# Binder edits against a quercetin dioxygenase-like cupin

The target is a quercetin dioxygenase-like cupin family protein from Actinomycetes.

Target sequence: MSVVHAGDAEVHEMHGATFTSYVAPRTGSGELCAWRLDIKPDTTGVAHSVTREEVLYLLDGELRVTVEGVTHTVIKGDAVLVPAGATLRVDNLGPTTATAWVSTSVGLEGVLADGTRITPPWVS

Starting minibinder sequence: DPNLSEESFQRLYAAAQRILDNAREKGRPTEPAEATIAAIRARDQERVKRLLEELSKEPGGYAFEYMLVWFKGFKREAQ

Predicted starting complex, target first:
Amino acid sequence: MSVVHAGDAEVHEMHGATFTSYVAPRTGSGELCAWRLDIKPDTTGVAHSVTREEVLYLLDGELRVTVEGVTHTVIKGDAVLVPAGATLRVDNLGPTTATAWVSTSVGLEGVLADGTRITPPWVS
Amino acid sequence: DPNLSEESFQRLYAAAQRILDNAREKGRPTEPAEATIAAIRARDQERVKRLLEELSKEPGGYAFEYMLVWFKGFKREAQ
Repeated sequence: MSVVHAGDAEVHEMHGATFTSYVAPRTGSGELCAWRLDIKPDTTGVAHSVTREEVLYLLDGELRVTVEGVTHTVIKGDAVLVPAGATLRVDNLGPTTATAWVSTSVGLEGVLADGTRITPPWVS
Repeated sequence: DPNLSEESFQRLYAAAQRILDNAREKGRPTEPAEATIAAIRARDQERVKRLLEELSKEPGGYAFEYMLVWFKGFKREAQ
């Protein structure tokens, strides 16, 4: 299975963000996950850490991406590497929806502030 | 509401068990996770839905919110 059509992607919404999962174990991937992330204006994210490397490439809009406590302004055409184990928060404080393509490896878990480990639906 | 598959209940159970394990480790109340696990074991998906909706709104309820996102996204079995 080499092509995941838009109609086959799974859509998940959480905290003003929409995760459109194209590449994941459920669509036949053994190693990589990839999804489109759309974040509404005036949306603050929830800080968490990720257990695998994560790459975000910004397609439209602007984001504030905080990695290990350092906040970066990310604009169209920028890429962000989130190291395995790093704390991440993504905020859209701008007036328009921000859109990014995000990739990680199969097996990624999130670790919440209270220590709970979760598996996001968009990597499964 | 169409029935969730056994695989879906197993995924919900695993997620709820992680919440329970973390609560025990940190000395936090276990009752929210225990109630959710009981509903999952009973395959009572309406009770699971209500619990996840209520618990995801509480302070510190993000883990239950992920479970609710899972719950909403599962494909339902045909009748």

All structures and binding outcomes described here are computational predictions, and none has been measured.

## 1. Positions 22 and 26

The first variant changed N to W at position 22 and K to I at position 26, in the binder's first helix. Both original residues hydrogen-bonded to the backbone of target D114, and N22 also lay against target G115 and T116, hydrogen-bonding to the latter.

The variant ranked far worse than the starting design, which stayed the current lead. No reliable bound arrangement emerged. Replacing two polar groups with bulky, hydrophobic ones probably left the target loop without its partners.

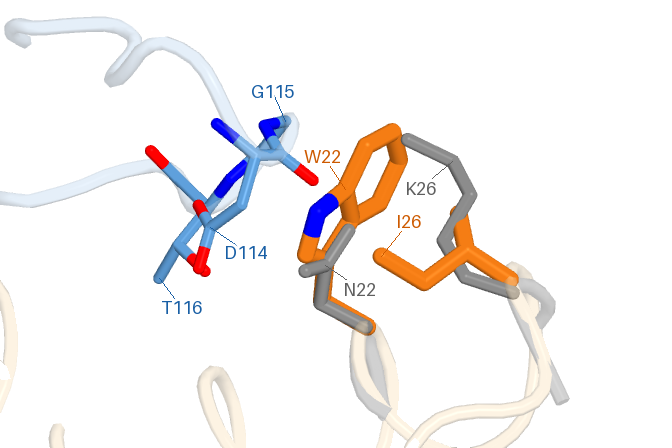
N to W at 22 and K to I at 26, laid onto the earlier pose beside target D114, G115 and T116, with old side chains gray, new ones orange and target residues blue. These views use one predicted model apiece and draw its polar contacts as dashes; some don't hold up in repeat predictions, and the text doesn't count them.

## 2. Positions 62 and 63

The binder's fourth helix received Y to L at position 62 and A to I at position 63. Y62 had rested against target H15, V46 and L112, and A63 against T116.

Predicted affinity decreased sharply, and the binder could not be placed with confidence. Isoleucine may have crowded a space suited to alanine, but the paired edits left the cause open.

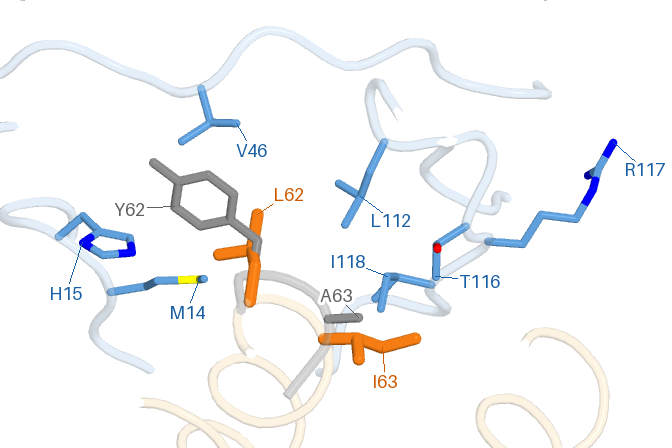
Y to L at 62 and A to I at 63, near target H15, V46, L112 and T116.

## 3. Position 41

R to E at position 41 reversed a charge in the binder's second helix, where the arginine had no persistent contact with the target.

The modelled interaction got stronger, and this variant became the current lead. E41 also stayed clear of the target, although binder Y66 gained a contact with target L112. Any effect was presumably indirect, since the contacts offered no clear explanation.

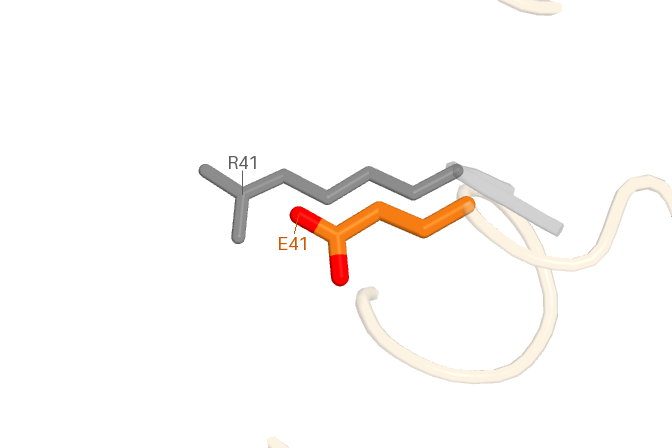
R to E at 41, with no target residue close enough to draw.

## 4. Positions 19 and 77

I to T at position 19 was paired with E to R at position 77. In the first helix, I19 had grazed target T116; in the fourth, E77 had sat near the like-charged target E10.

The pair was predicted to be strongly deleterious and was dropped. R77 formed a salt bridge with E10 and touched target D8, but approached the positive target R26. T19 made no lasting contact, and binder R18 and N22 lost hydrogen bonds to target D114, T116 and R117. Those losses may have outweighed the new ion pair.

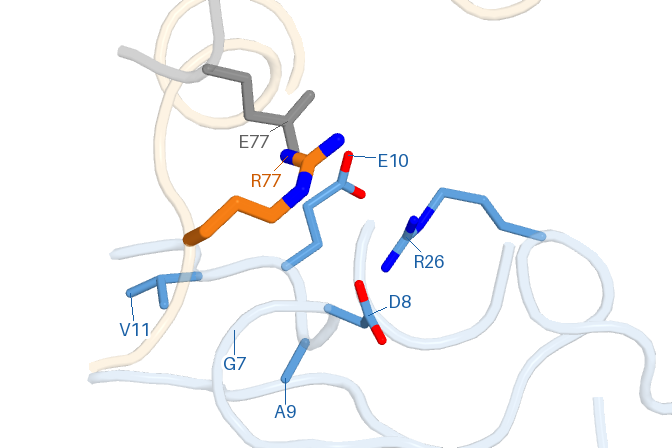
E to R at 77 near target D8, E10 and R26, with the old binder laid onto the new pose.

## 5. Position 26

The single edit was K to N at position 26, whose lysine hydrogen-bonded to the backbone of target D114.

The modelled interaction became much weaker, so lysine was kept. N26 only brushed D114. Asparagine can donate hydrogen bonds, but it probably lacked the reach to make this one.

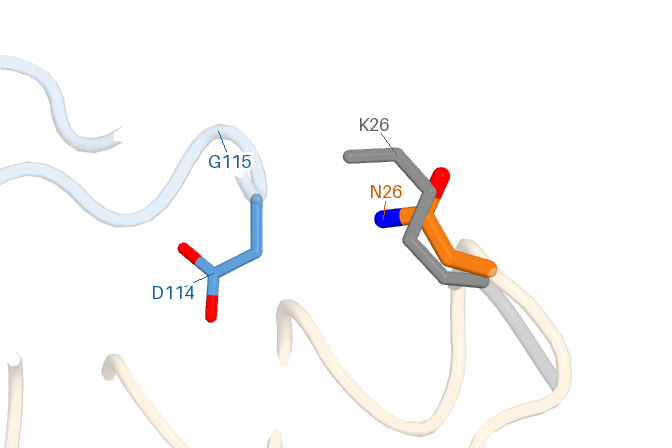
K to N at 26, beside target D114 and G115.

## 6. Positions 62 and 69

This variant combined Y to N at position 62 with V to Y at position 69. Y62 had contacted target H15 and V46, while V69, farther along the same helix, nestled among target H12, M14 and P121.

It ranked far below the current lead. The binder shifted, leaving N62 in faint contact with target L112 and Y69 against M14 and H15. Binder E65 lost its contact with M14 and its hydrogen bond to H15. The large ring may not have fitted the valine's niche, though either edit could have contributed.

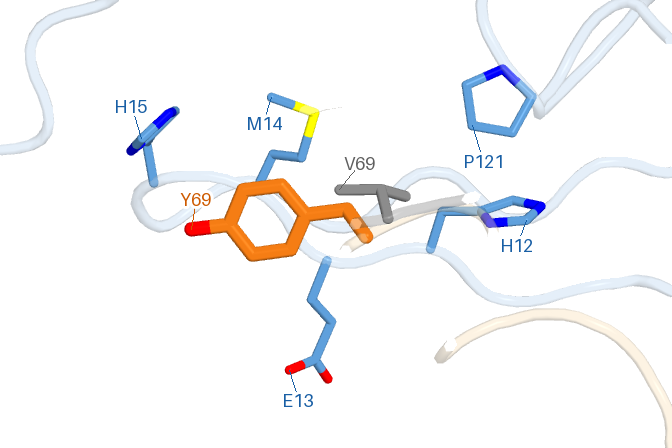
V to Y at 69, near target H12, M14, H15 and P121.

## 7. Position 62

Y to H at position 62 put a smaller, more polar ring in place of the one lying against target H15 and V46.

Predicted affinity fell steeply, and the edit was discarded. H62 merely skimmed target L112, and binder R18, N22 and K26 all lost hydrogen bonds to the target backbone. The substitution seemed to disturb the seating of the first helix as well as its own site.

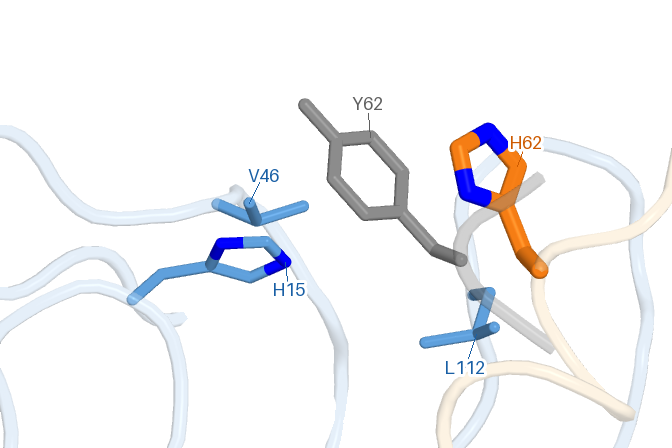
Y to H at 62, with target H15, V46 and L112.

## 8. Positions 18 and 66

The edits were R to Q at position 18 and Y to F at position 66. In the first helix, R18 had formed a salt bridge with target E109 and a hydrogen bond to the R117 backbone. In the fourth, Y66 had been surrounded by target M14, L112, I118, P120 and W122.

The combination ranked much worse and was not retained. Q18 hydrogen-bonded to target E109 and T119 and touched I118, while F66 kept most of the hydrophobic contacts, exchanging L112 for P121. However, binder N22 and K26 lost their hydrogen bonds to the target D114 backbone, and N22 its bond to T116, a plausible source of the decline.

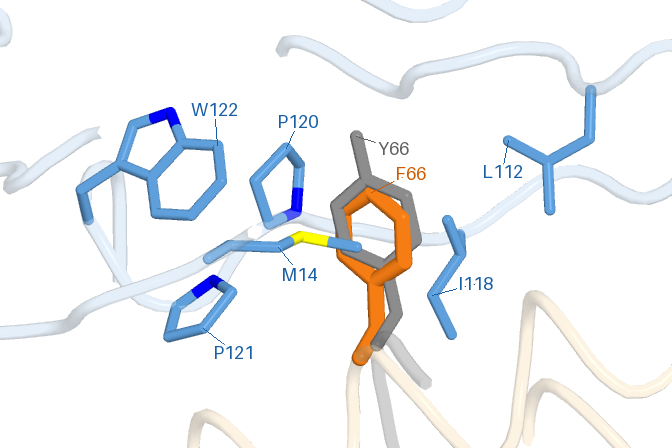
Y to F at 66, among target M14, I118, P120, P121 and W122.

## 9. Position 11

R to D at position 11 altered a first-helix residue that made only glancing contact with target S124.

The edit was predicted to be deleterious, and arginine stayed. D11 had no stable partner. Elsewhere, binder R18 lost its hydrogen bond to the target R117 backbone and binder V69 lost contact with target H12, suggesting an indirect cost.

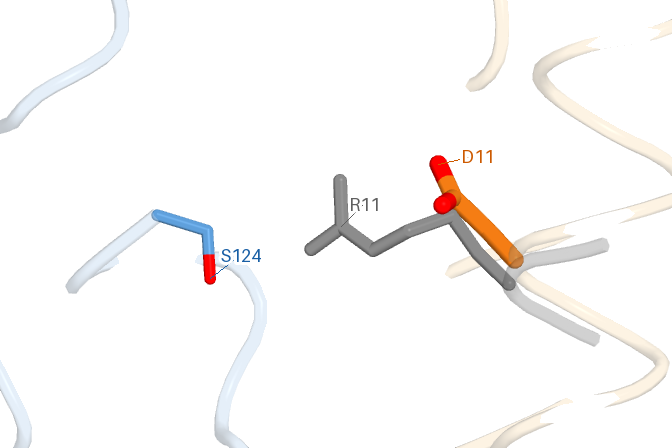
R to D at 11, near target S124.

## 10. Position 62

Y to I at position 62 set a branched aliphatic side chain where tyrosine had met target H15 and V46.

The modelled interaction got weaker, leaving the current lead unchanged. I62 preserved both contacts and added target M14, so the contacts did not explain the decline. Hydrophobic packing alone was apparently insufficient here.

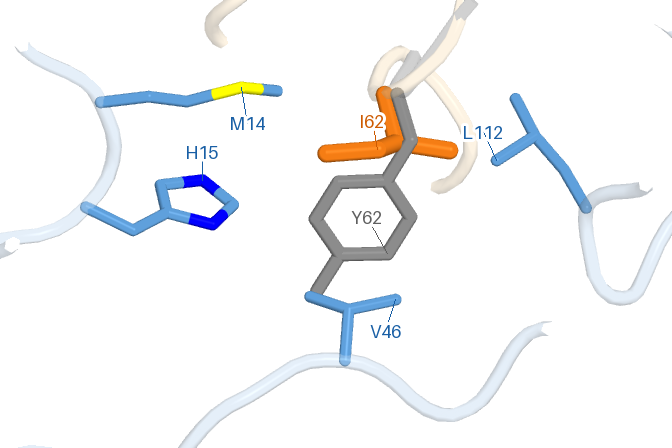
Y to I at 62, beside target M14, H15 and V46.

## 11. Positions 18, 71 and 73

Three edits came together: R to E at position 18, F to W at position 71 and G to K at position 73. R18 had paired with target E109 and hydrogen-bonded to the R117 backbone. F71 and G73, in the fourth helix, had no consistent target contacts.

Predicted affinity increased, and all three passed into the current lead. E18 gave up the salt bridge but still hydrogen-bonded to the R117 backbone, and W71 remained out of contact. K73 reached target E10 and H12, forming a salt bridge with E10 despite the nearby target R26. This extension of the interface may have helped, as might replacing a flexible glycine within a helix, but no edit was tested alone.

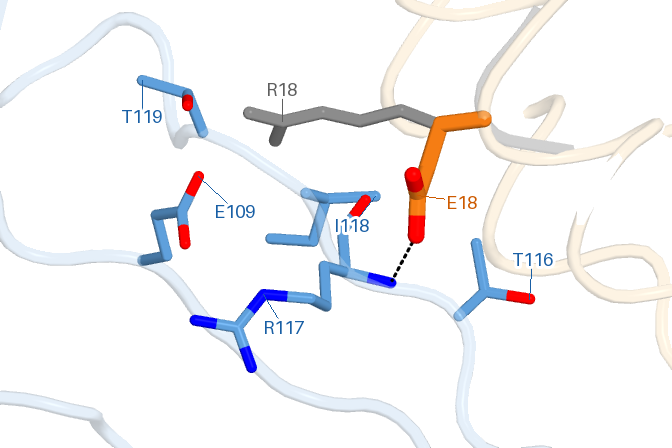
R to E at 18, with target E109, R117 and T119.

## 12. Positions 28 and 62

R to L at position 28 accompanied Y to E at position 62. R28, in a binder loop, had leaned on target D114 and formed a salt bridge with it. Y62 now touched target M14, H15, V46 and L112.

The pair was predicted to be beneficial, and both edits were carried forward. L28 still lay against D114 without the salt bridge, and E62 retained only V46. These sparser contacts did not explain the gain, nor could it be assigned to one edit. Evidently, tyrosine at 62 was replaceable in this setting.

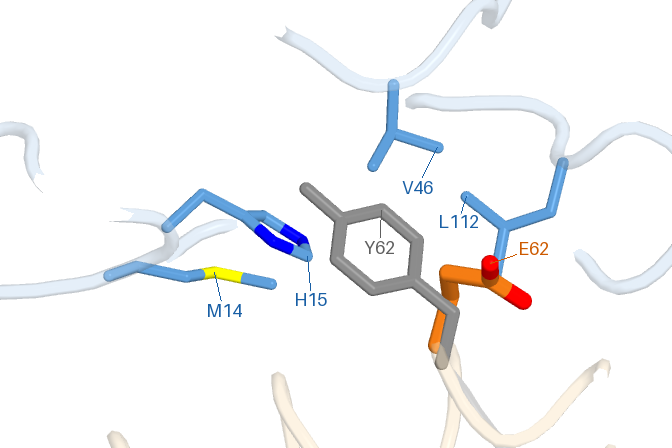
Y to E at 62, near target M14, H15, V46 and L112.

## 13. Position 11

The edit was R to E at position 11. In the current lead, this arginine hydrogen-bonded to the backbone of target T119.

The variant ranked about the same and was not adopted. E11 made no sustained contact, suggesting that the hydrogen bond contributed little. Unlike aspartate in the earlier lead, this acidic residue was tolerated.

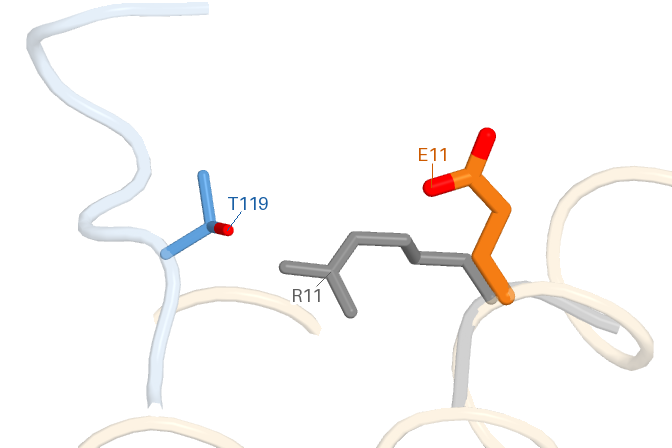
R to E at 11, near target T119.

## 14. Positions 11, 18 and 69

This variant carried R to T at position 11, E to I at position 18 and V to S at position 69. R11 and E18 had hydrogen-bonded to the backbone of target T119 and R117, respectively, and V69 had fitted against target H12, M14 and P121.

A large decrease in predicted affinity left the current lead in place. T11 lost contact, I18 only grazed target T116 and R117, and S69 kept just P121. Binder R76 also lost a hydrogen bond to the target V11 backbone. Thinner packing at 69 and the missing hydrogen bonds may both have mattered.

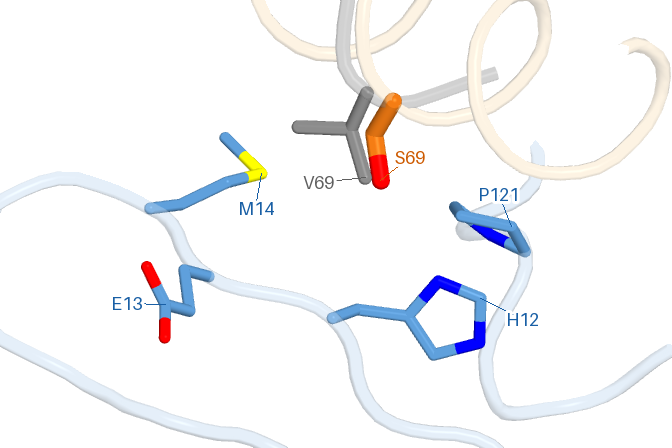
V to S at 69, with target H12, M14 and P121.

## 15. Position 65

E to R at position 65 reversed the charge of a fourth-helix residue that lay along target M14 and H15 and hydrogen-bonded to H15.

The edit was predicted to be neutral, and glutamate was retained. R65 preserved both packing contacts, while binder E62 took over hydrogen bonding to H15. Binder E18 lost its bond to the target R117 backbone. A long side chain of either charge seemed adequate, perhaps because its neighbor could compensate.

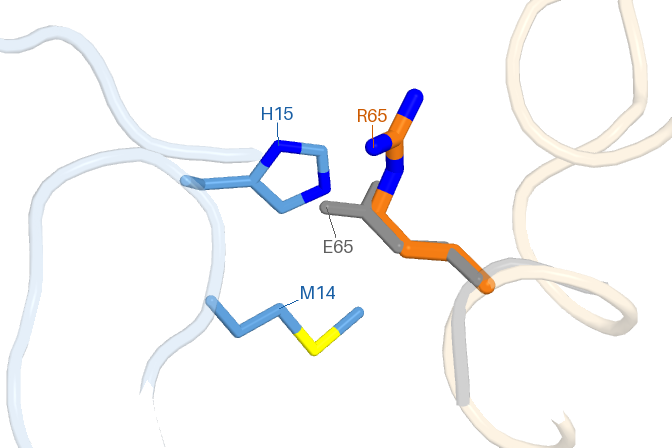
E to R at 65, beside target M14 and H15.

## 16. Positions 22 and 66

N to F at position 22 was combined with Y to H at position 66. N22 had hydrogen-bonded to target T116 and the D114 backbone, and Y66 had sat among target M14, I118, P120 and W122.

The modelled interaction got far weaker, with no dependable pose, and both edits were rejected. Phenylalanine cannot make asparagine's side-chain hydrogen bonds, and histidine probably suited the hydrophobic patch poorly.

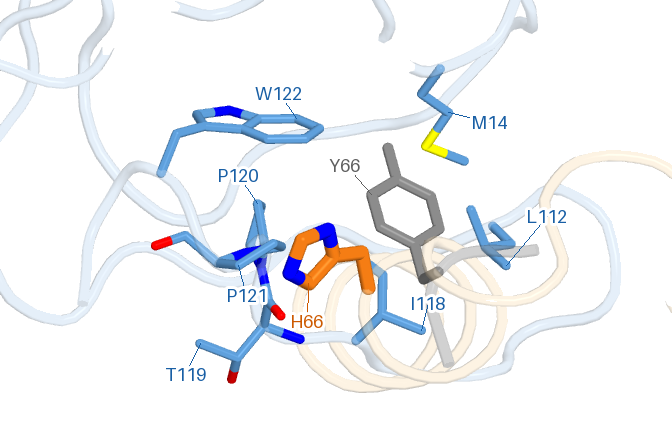
Y to H at 66, laid onto the earlier pose among target M14, I118, P120 and W122.

## 17. Positions 22, 63 and 66

The edits were N to E at position 22, A to L at position 63 and Y to D at position 66. N22 and A63 had both met target T116, with N22 also bonding to the D114 backbone, while Y66 covered the patch around target M14 and W122.

The variant ranked far worse and yielded no trustworthy complex, so the current lead stood. Glutamate may have been repelled by D114, leucine may have crowded T116, and aspartate would have put a charge among nonpolar groups. Their separate effects remained unresolved.

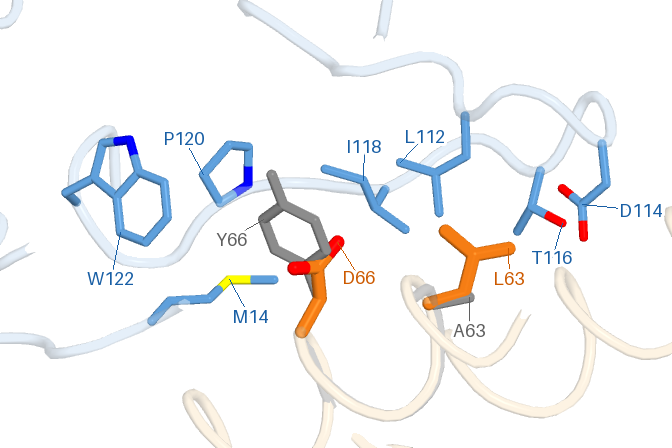
Y to D at 66 and A to L at 63, laid onto the earlier pose near target M14, T116, I118 and W122.

## 18. Position 11

R to S at position 11 shortened the side chain that hydrogen-bonded to the target T119 backbone.

Predicted affinity was essentially unchanged, and arginine was kept. S11 had no regular target contact, again suggesting that this bond was dispensable.

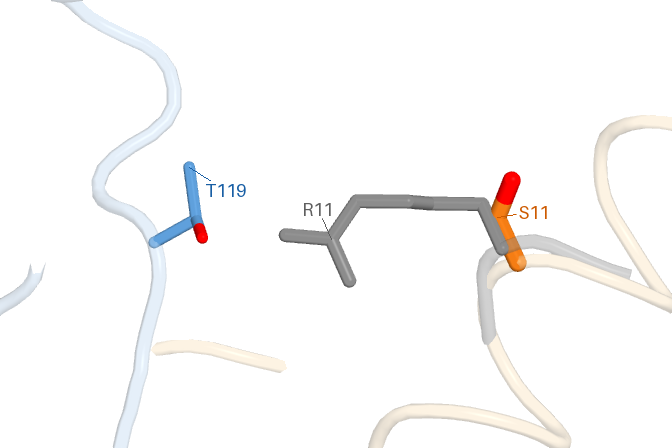
R to S at 11, near target T119.

## What the target wants from a binder

The best design was variant 12, which ranked far better than the start and had a confidently predicted interface. It carried R to E at positions 18 and 41, R to L at 28, Y to E at 62, F to W at 71 and G to K at 73.

Final sequence: DPNLSEESFQRLYAAAQEILDNAREKGLPTEPAEATIAAIEARDQERVKRLLEELSKEPGGEAFEYMLVWWKKFKREAQ

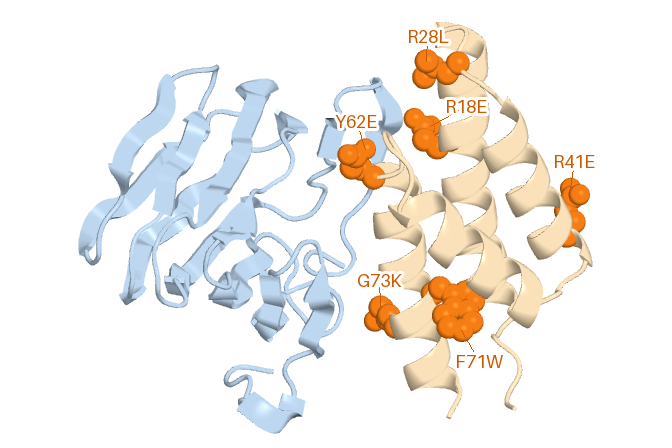
The final complex, with the target pale blue, the binder pale orange and side chains that differ from the start as orange spheres.

The predictions favor a polar grip from the binder's first helix on target D114 to R117: a long hydrogen-bond donor at 26, asparagine at 22 and a hydrogen-bonding residue at 18. The evidence is most direct for K26, whose replacement was tested alone.

In the binder's fourth helix, they favor small A63 against target T116, aromatic Y66 on the M14, I118, P120 and W122 patch, and compact, hydrophobic V69 against H12, M14 and P121. These preferences rest on combined edits. Binder W70, never varied, covers target T119 to P121 and S124, while K73 supplies a positive partner for target E10.

Binder position 65 accepts a long side chain of either charge, and 11 tolerates glutamate or serine. Glutamate is favored at 41, away from the interface, and appears at 62 in the best design, though it was introduced only alongside L28.

The predictions argue against shortening K26, placing histidine or isoleucine at 62 or aspartate at 11, and, less directly, adding bulk at 22 or 63 or making 66 or 69 small and polar. They also discourage gaining new contacts at the expense of the hydrogen bonds to the target D114 backbone.